Nanobody designs against the ribonuclease P protein component

The target is the ribonuclease P protein component from Acholeplasmataceae.

Target sequence: MKRKHSIKKTSEIDAVFKIKKSVGNPYFVIYKKKDNGYDYFRYALSIGKKYGKAHERNLIKRRIRMIVSETASTIDLKTDFIIVIKPKASELEYNQIKVNILALMSKAQITSQERN

Starting nanobody, numbered sequentially along the chain: EVQLQASGGGFVQPGGSLRLSCAASGATSGIYILGWFRQAPGKEREFVSAIPTDRPGKHYYADSVKGRFTISRDNSKNTVYLQMNSLRAEDTATYYCAWVRRNSRGILQVYWGQGTQVTVSS

The predicted pose of the binder on its target:
């Protein structure tokens, strides 16, 4: 699950940004691109140095990867998305990160309610 | 499978108070974050407040509502409340409750209630 779901090539990340379809809040922005050429979803995390020190940036990235993994079966297939982590997210505790990420993914329509 | 019903909205003058409630029914096991969001016309839905079930006494608030809003829950009724004091015109919005749950398959999901309208106007 983990490796195939990661967008690694810069050109593919840029392609998602170029679609310019995004939703955001004060903490995060999600960009998405449908019809990614696969039958599974992929994603990347983007974070700038203004967020904090390297270990702090690594911690929030690890936490967001855990959240995405925990909701993976609700994520629309064939979709590439990028979660941009804004500096203000450094104020959030893990539970706040979780509720804000899940809510934003739902608003971005990259997740759906699972019936079964 | 989780159904959320928000209520308590209405019209109020600036400086007034309202209390919102959100009751859950159906498959309510595994709920561990209960929250409120709001959306004004033409604006993005924004976080207001949340309470985790695994950290008693821990309450989260957006900066814009700190000191004015208080979130609470009644564990016996699967209900969360939002006490809104010192209301301002900018608090006018549709308020939605949102619950984070780990469902019966172990999947983490957010569930939304129907909105309740809060209008603050003189």
């Amino acid at each position: 699950m983990k490796r195939k779901h990661s967008i690694k090539k810069t050109s593919e990340i840029d392609a998602v940004f170029k679609i310019k379809k995004s939703v955001g809040n004060p903490y995060f922005v999600i960009y998405k691109k449908k019809d990614n050429g696969y039958d599974y979803f992929r994603y990347a995390l983007s974070i700038g140095k203004k967020y904090g020190k390297a270990h702090e940036r690594n911690l929030i990235k690890r936490r967001i990867r855990m959240i995405v993994s925990e909701t993976a079966s609700t994520i629309d297939l064939k979709t590439d998305f990028i979660i941009v982590i804004k500096p203000k997210a450094s104020e959030l505790e893990y539970n706040q990160i979780k509720v804000n990420i899940l809510a934003l993914m739902s608003k971005a329509q990259i997740t759906s309610q699972e019936r079964n | 499978e989780v159904q959320l019903q928000a209520s308590g909205g209405g019209f109020v003058q600036p400086g007034g108070s309202l209390r919102l409630s959100c009751a859950a029914s159906g498959a309510t096991s595994g709920i561990y974050i209960l929250g409120w969001f709001r959306q004004a016309p033409g604006k993005e839905r924004e976080f207001v407040s949340a309470i985790p079930t695994d950290r008693p006494g821990k309450h989260y608030y957006a900066d814009s509502v700190k000191g004015r809003f208080t979130i609470s829950r009644d564990n016996s009724k699967n209900t969360v409340y939002l006490q809104m004091n010192s209301l301002r015109a900018e608090d006018t919005a549709t308020y939605y409750c949102a619950w984070v749950r780990r469902n019966s398959r172990g999947i983490l999901q957010v569930y939304w209630g129907q909105g309740t309208q809060v209008t603050v106007s003189s």

Every structure and outcome here is computed, and no binding measurements are involved.

1. With p.Gly57Asp/p.Val110Ile, the binder ends up with better predicted binding than the starting nanobody. In CDR3, Val110 only grazes the target's helical Leu102, Ala103 and Ser106, whereas the longer Ile rests against Leu102 and Ala103. Binder Pro52 also gains contact with target Asn95. Position 57, in CDR2, makes no lasting contact as Gly or Asp. Fuller nonpolar packing is a plausible cause, but the two changes are not tested separately. This design becomes the template, the basis for further changes and comparisons.

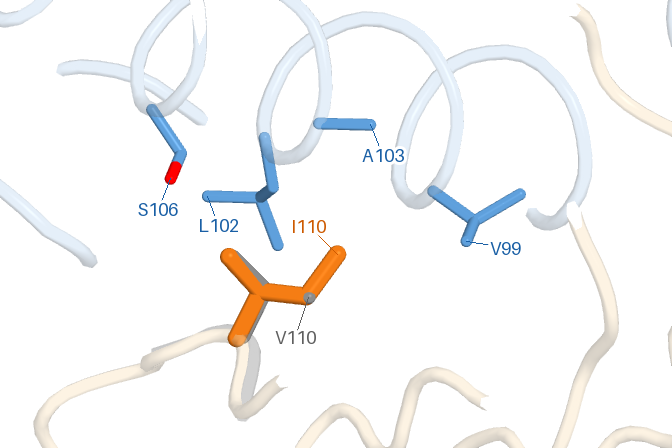
Position 110 in p.Val110Ile near target Val99, Leu102, Ala103 and Ser106, with the old side chain gray, the new one orange and target residues blue. These views use one predicted model apiece and draw its polar contacts as dashes; some don't hold up in repeat predictions, and the text doesn't count them.

2. The p.Lys58Thr variant is predicted to bind much less strongly than the template. Lys58, in CDR2, forms a salt bridge with Glu93 in a target loop. Thr is short and uncharged, so it cannot replace that pairing. The variant has no reliably modeled binding position, which leaves the lost bridge as a likely but unconfirmed cause. The template keeps Lys58.

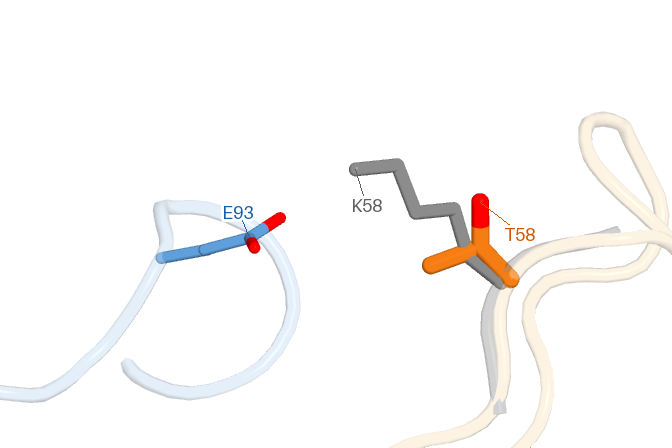
The p.Lys58Thr variant laid onto the template's pose, with target Glu93.

3. When p.Ile33Ser is modeled, the stability of the complex is essentially unaffected. Ile33, in CDR1, lies against target Asn95, Lys98 and Val99, while the small Ser merely brushes Val99. Meanwhile, binder Tyr32 gains contact with target Asn95, and binder Ile107 with target Glu114. These may offset the loss, or the bulk of Ile33 may contribute little. The change is not kept.

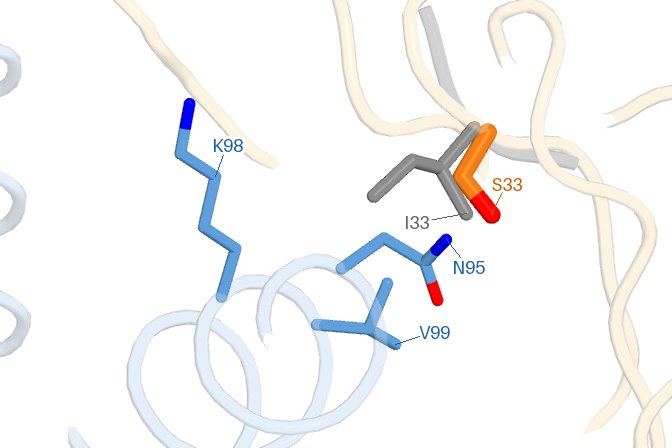
The p.Ile33Ser change beside target Asn95, Lys98 and Val99.

4. As for p.Arg105Phe, the binder is predicted to end up binding far worse. Arg105, in CDR3, makes a salt bridge with Glu114 in the loop near the target's C-terminus. A phenyl ring offers that carboxylate neither a positive charge nor a hydrogen bond donor. This may explain the result, although the variant's placement is too uncertain to assign new contacts. Arg105 stays.

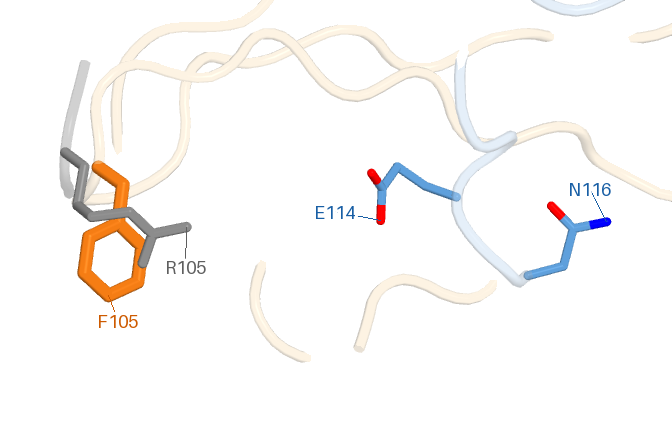
The p.Arg105Phe change with target Glu114 and Asn116.

5. The p.Ile107His variant is expected to bind much more weakly. In the template, this CDR3 Ile makes only glancing contact with target Glu70, Thr71, Ser73 and Thr74. His sits more closely against Glu70 and Ser73 and hydrogen bonds to Ser73. The added contacts do not explain the decline, and the shape of Ile may matter more to the binder's own loop. The template is unchanged.

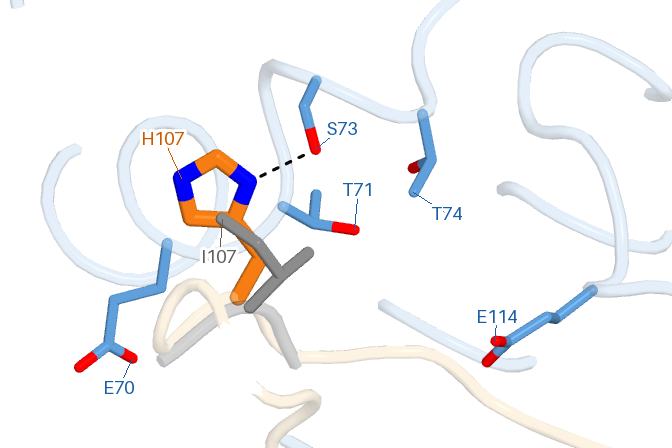
The p.Ile107His change among target Glu70, Thr71, Ser73, Thr74 and Glu114.

6. When p.Arg105Gln is modeled, the complex is strongly destabilized. Gln is polar and can donate hydrogen bonds, but it is neutral and shorter than the Arg that pairs with target Glu114. No dependable arrangement of the complex emerges. Together with the Phe result, this suggests that the position needs the charge or reach of Arg, which is retained.

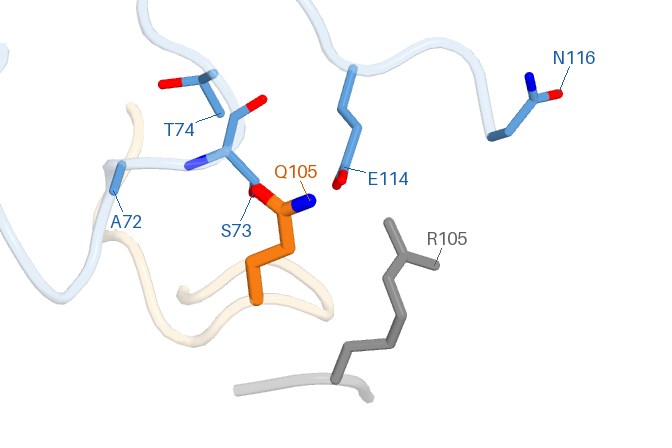
The p.Arg105Gln variant laid onto the template's pose, with target Ala72, Ser73, Thr74, Glu114 and Asn116.

7. With p.Val100Ala, predicted binding ends up far worse. Val100, in CDR3, nestles against Val99 and Leu102 on the target helix. Trimming it to a methyl group would be expected to leave a gap over this hydrophobic patch. That remains an inference, since the Ala variant cannot be placed on the target with confidence. Val100 remains in the template.

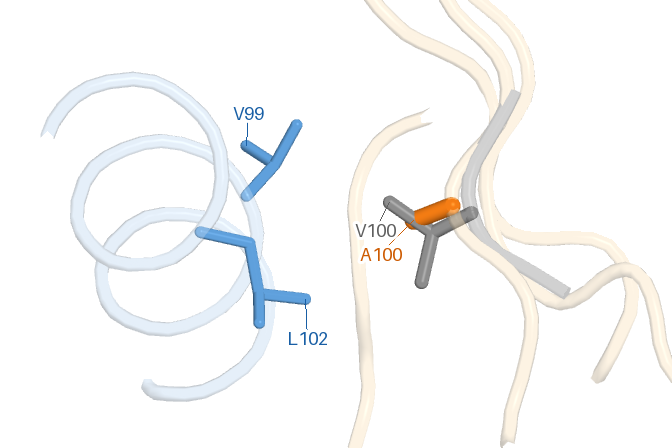
The p.Val100Ala variant laid onto the template's pose, with target Val99 and Leu102.

8. The p.Leu34Pro variant is predicted to bind more strongly. Neither Leu nor Pro at this CDR1 position has a persistent contact with the target, so contacts do not account for the gain. Pro restricts the backbone and might favor a useful loop shape next to binder Ile33, but this is conjecture. The design becomes the new template.

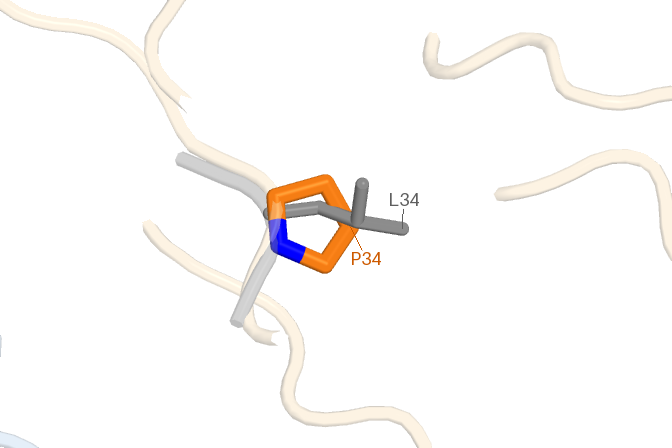
The p.Leu34Pro change, with no target residue close enough to be drawn.

9. When p.Ile110Lys is modeled, the complex loses much of its stability. Binder Ile110 covers target Leu102 and Ala103, whose side chains offer no partner for a charged amine. Burying Lys there would probably cost hydration without a compensating salt bridge. The variant's binding position is unresolved, and Ile110 is kept.

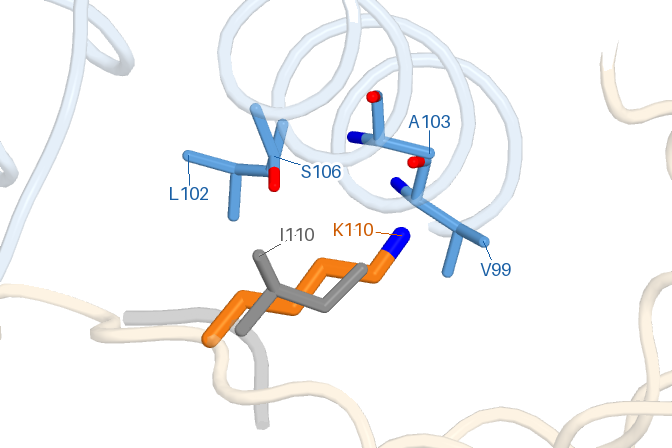
The p.Ile110Lys variant laid onto the template's pose, with target Val99, Leu102, Ala103 and Ser106.

10. As for p.Ile107Leu, the binder ends up with much poorer predicted binding. In the current template, Ile107 leans on target Glu114, whereas Leu only skims Glu70, Ser73 and Glu114. Elsewhere, binder Tyr32 gains hydrogen bonds to target Asn95 and Lys98 and lies against Lys98. These shifts do not readily explain so large a drop. Leu matches Ile in size but, like His, lacks a branch at the beta carbon, which may help shape CDR3. The change is dropped.

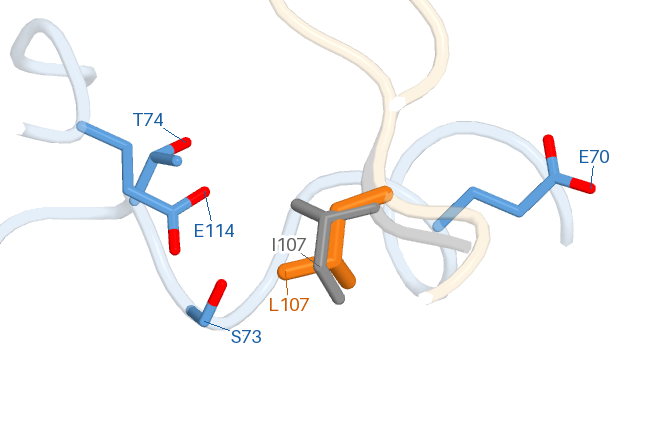
The p.Ile107Leu change near target Glu70, Ser73, Thr74 and Glu114.

11. The p.Lys58His/p.Asn103Tyr variant is expected to bind far less strongly. In the template, Lys58 pairs with target Glu93, and Asn103 in CDR3 hydrogen bonds to target Glu114. His is shorter than Lys and mostly neutral, while Tyr is much bulkier than Asn. The model gives no trustworthy geometry for the variant. The result agrees with design 2 in suggesting a need for Lys58, but either change could be responsible, and neither is kept.

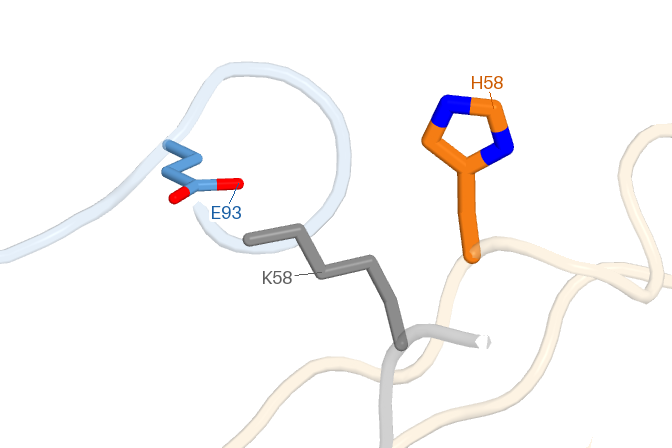
The p.Lys58His change opposite target Glu93.

12. When p.Ile107Gln is modeled, the complex is destabilized. Gln gives up the contact of Ile with target Glu114 and instead lies against target Ser73, hydrogen bonding to it and to the backbone at Ala72 and Ser73. Binder Arg102 also ceases to sit near the like-charged target Lys98. These apparently favorable contacts leave the decline unexplained, although Gln is another residue without a beta branch. Ile107 stays.

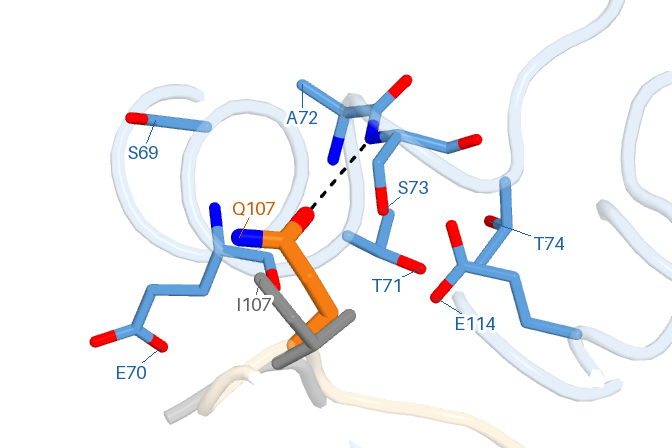
The p.Ile107Gln change with target Ser69 through Thr74 and Glu114.

13. With p.Tyr32Glu, the binder is predicted to end up binding better. Tyr32, in CDR1, hydrogen bonds to target Lys98 in the starting nanobody but has no steady partner in the current template. Glu forms a salt bridge with Lys98, and neighboring binder Ile33 gains contact with the same lysine. An acid likely suits this spot because it complements Lys98, and it may also ease the repulsion between that residue and binder Arg102. This design becomes the template.

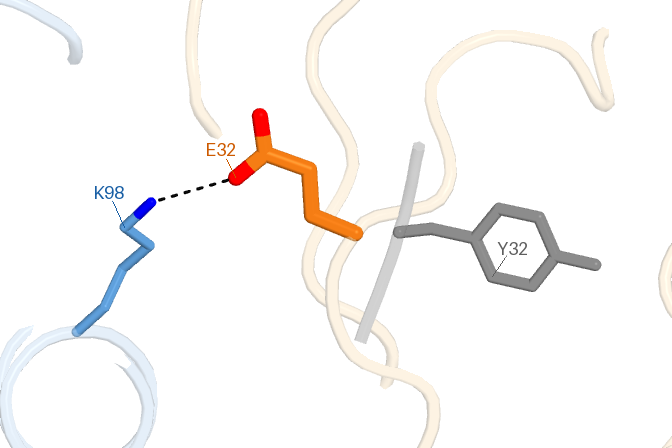
The p.Tyr32Glu change beside target Lys98.

14. The p.Ile33Tyr/p.Ile110Phe variant is expected to bind much less strongly. Tyr33 keeps the contacts of Ile with target Asn95 and Val99 but loses Lys98. Phe110 still covers target Leu102 and Ala103 but loses the backbone hydrogen bond that Ile110 makes with target Gln113 in this template. Binder Pro52, Tyr60 and Val100 lose packing against target Asn95, Glu93 and Lys98, respectively, while binder Trp112 gains it against target Ser106. The rings may be too bulky for a close fit, though this design cannot separate their effects. Neither is carried forward.

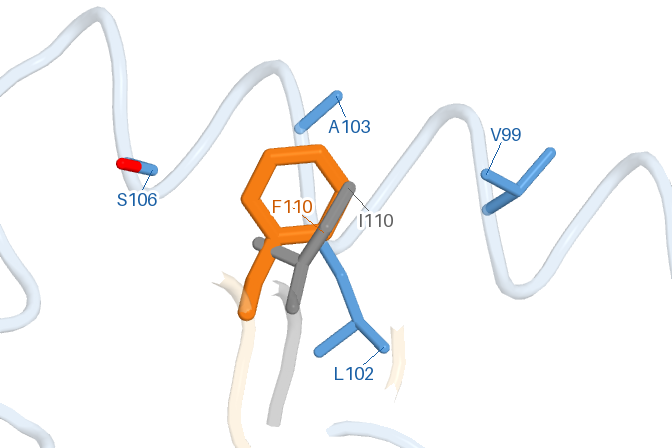
The p.Ile110Phe change over target Val99, Leu102, Ala103 and Ser106.

15. When p.Pro52Phe/p.Val100Pro is modeled, the complex is greatly destabilized. Pro52, in CDR2, rests on target Asn95, and binder Val100 fits against target Lys98, Val99 and Leu102. Phe adds considerable bulk at the first site, while Pro removes a backbone NH and the branched side chain at the second. Either could disturb the fit along the helix, and no reliable complex is available to tell them apart. The template stands.

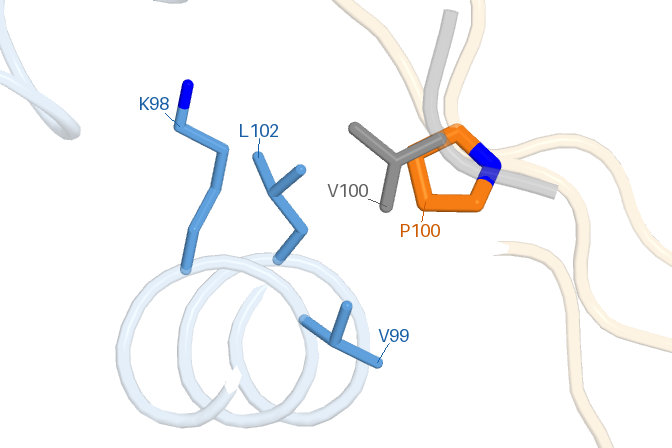
The p.Val100Pro change near target Lys98, Val99 and Leu102.

16. As for p.Arg102Glu, predicted binding ends up worse. Arg102, in CDR3, forms a salt bridge with target Glu70 but also lies close to the positive target Lys98. Glu removes that repulsion yet finds no lasting partner, and the bridge from binder Glu32 to Lys98 disappears too. Binder Glu1 gains contact with target Asn116. The lost bridges appear to outweigh the relief from repulsion, so Arg102 is retained.

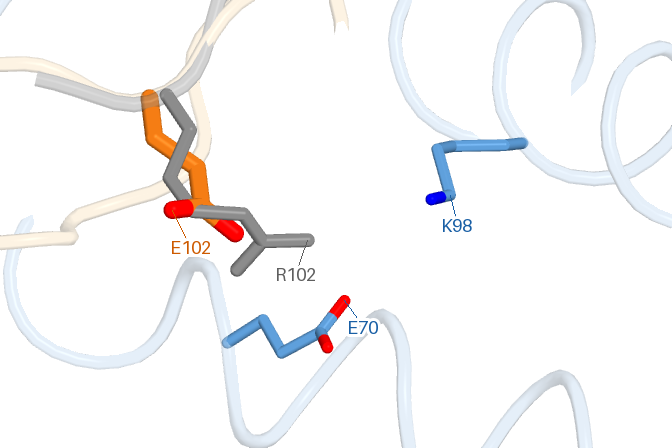
The p.Arg102Glu change with target Glu70 and Lys98.

17. The p.Asp54Ala/p.Ile107Val variant is predicted to bind about as strongly as the template. In CDR2, Ala gives up the hydrogen bond from Asp54 to target Asn95. Val107 settles against target Glu114, where Ile in this template only brushes Glu70, Ser73, Thr74 and Glu114. Val shares the beta branch of Ile, which fits the idea that shape matters here, although the two changes could be offsetting each other. They are not adopted.

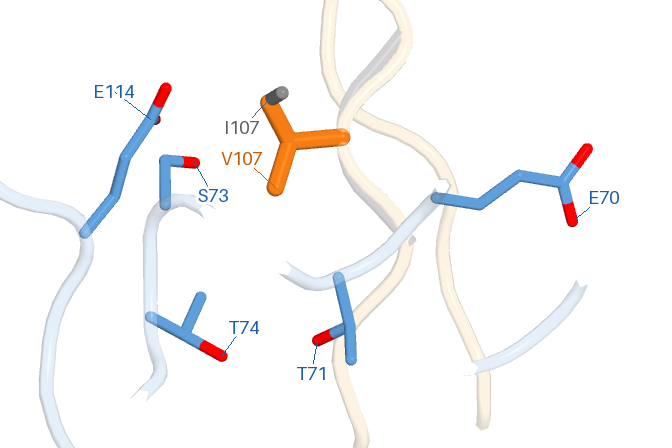
The p.Ile107Val change near target Glu70, Thr71, Ser73, Thr74 and Glu114.

18. When p.Ile110Phe is modeled alone, the complex is destabilized. Phe maintains contact with target Leu102 and Ala103, but the backbone hydrogen bond to target Gln113 is lost, as is the contact of binder Gln109 with target Thr74. The ring may nudge this stretch of CDR3 out of place. The decline is smaller than in design 14, suggesting that Tyr33 adds a penalty there. The template keeps Ile110.

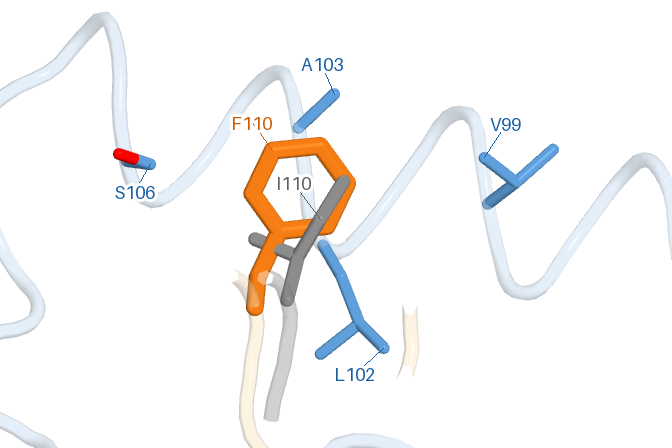
The p.Ile110Phe change beside target Val99, Leu102, Ala103 and Ser106.

The best design overall is design 13, which carries p.Tyr32Glu/p.Leu34Pro/p.Gly57Asp/p.Val110Ile. Its interface is modeled with confidence, and it is predicted to bind far better than the starting nanobody.

Final sequence: EVQLQASGGGFVQPGGSLRLSCAASGATSGIEIPGWFRQAPGKEREFVSAIPTDRPDKHYYADSVKGRFTISRDNSKNTVYLQMNSLRAEDTATYYCAWVRRNSRGILQIYWGQGTQVTVSS

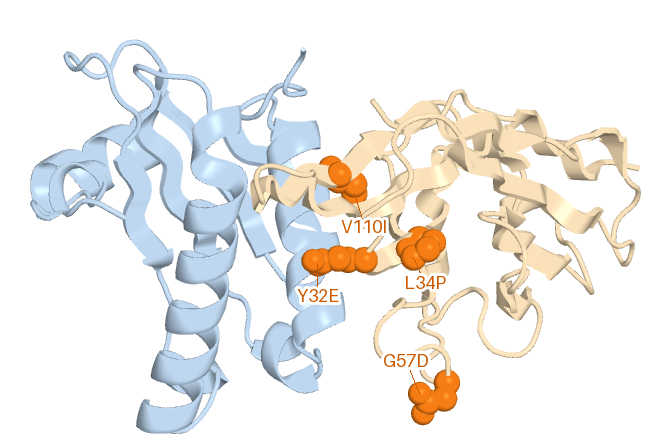
The whole final complex, with the target pale blue, the binder pale orange and side chains that differ from the start as orange spheres.

The predictions favor a binder that covers the target's helical patch of Val99, Leu102 and Ala103 with medium-sized, branched nonpolar side chains, namely Val100 and Ile110. Binder Leu108 and framework Phe37, Phe47 and Trp112 also cover this patch, and the Leu108 backbone hydrogen bonds to target Glu70, but these positions are untested.

Around the patch, the predictions favor complementary charges: binder Glu32 for target Lys98, Lys58 for target Glu93, Arg102 for target Glu70 and Arg105 for target Glu114. They also favor Pro34 and a beta-branched residue at binder position 107, for reasons the contacts do not establish.

The changes to avoid, according to the models, are removing or reversing the positive charges at binder positions 58, 102 and 105, shrinking Val100, placing Lys or Phe at 110, and placing His, Leu or Gln at 107. Binder position 33 tolerates a small Ser but appears less suited to a bulky Tyr.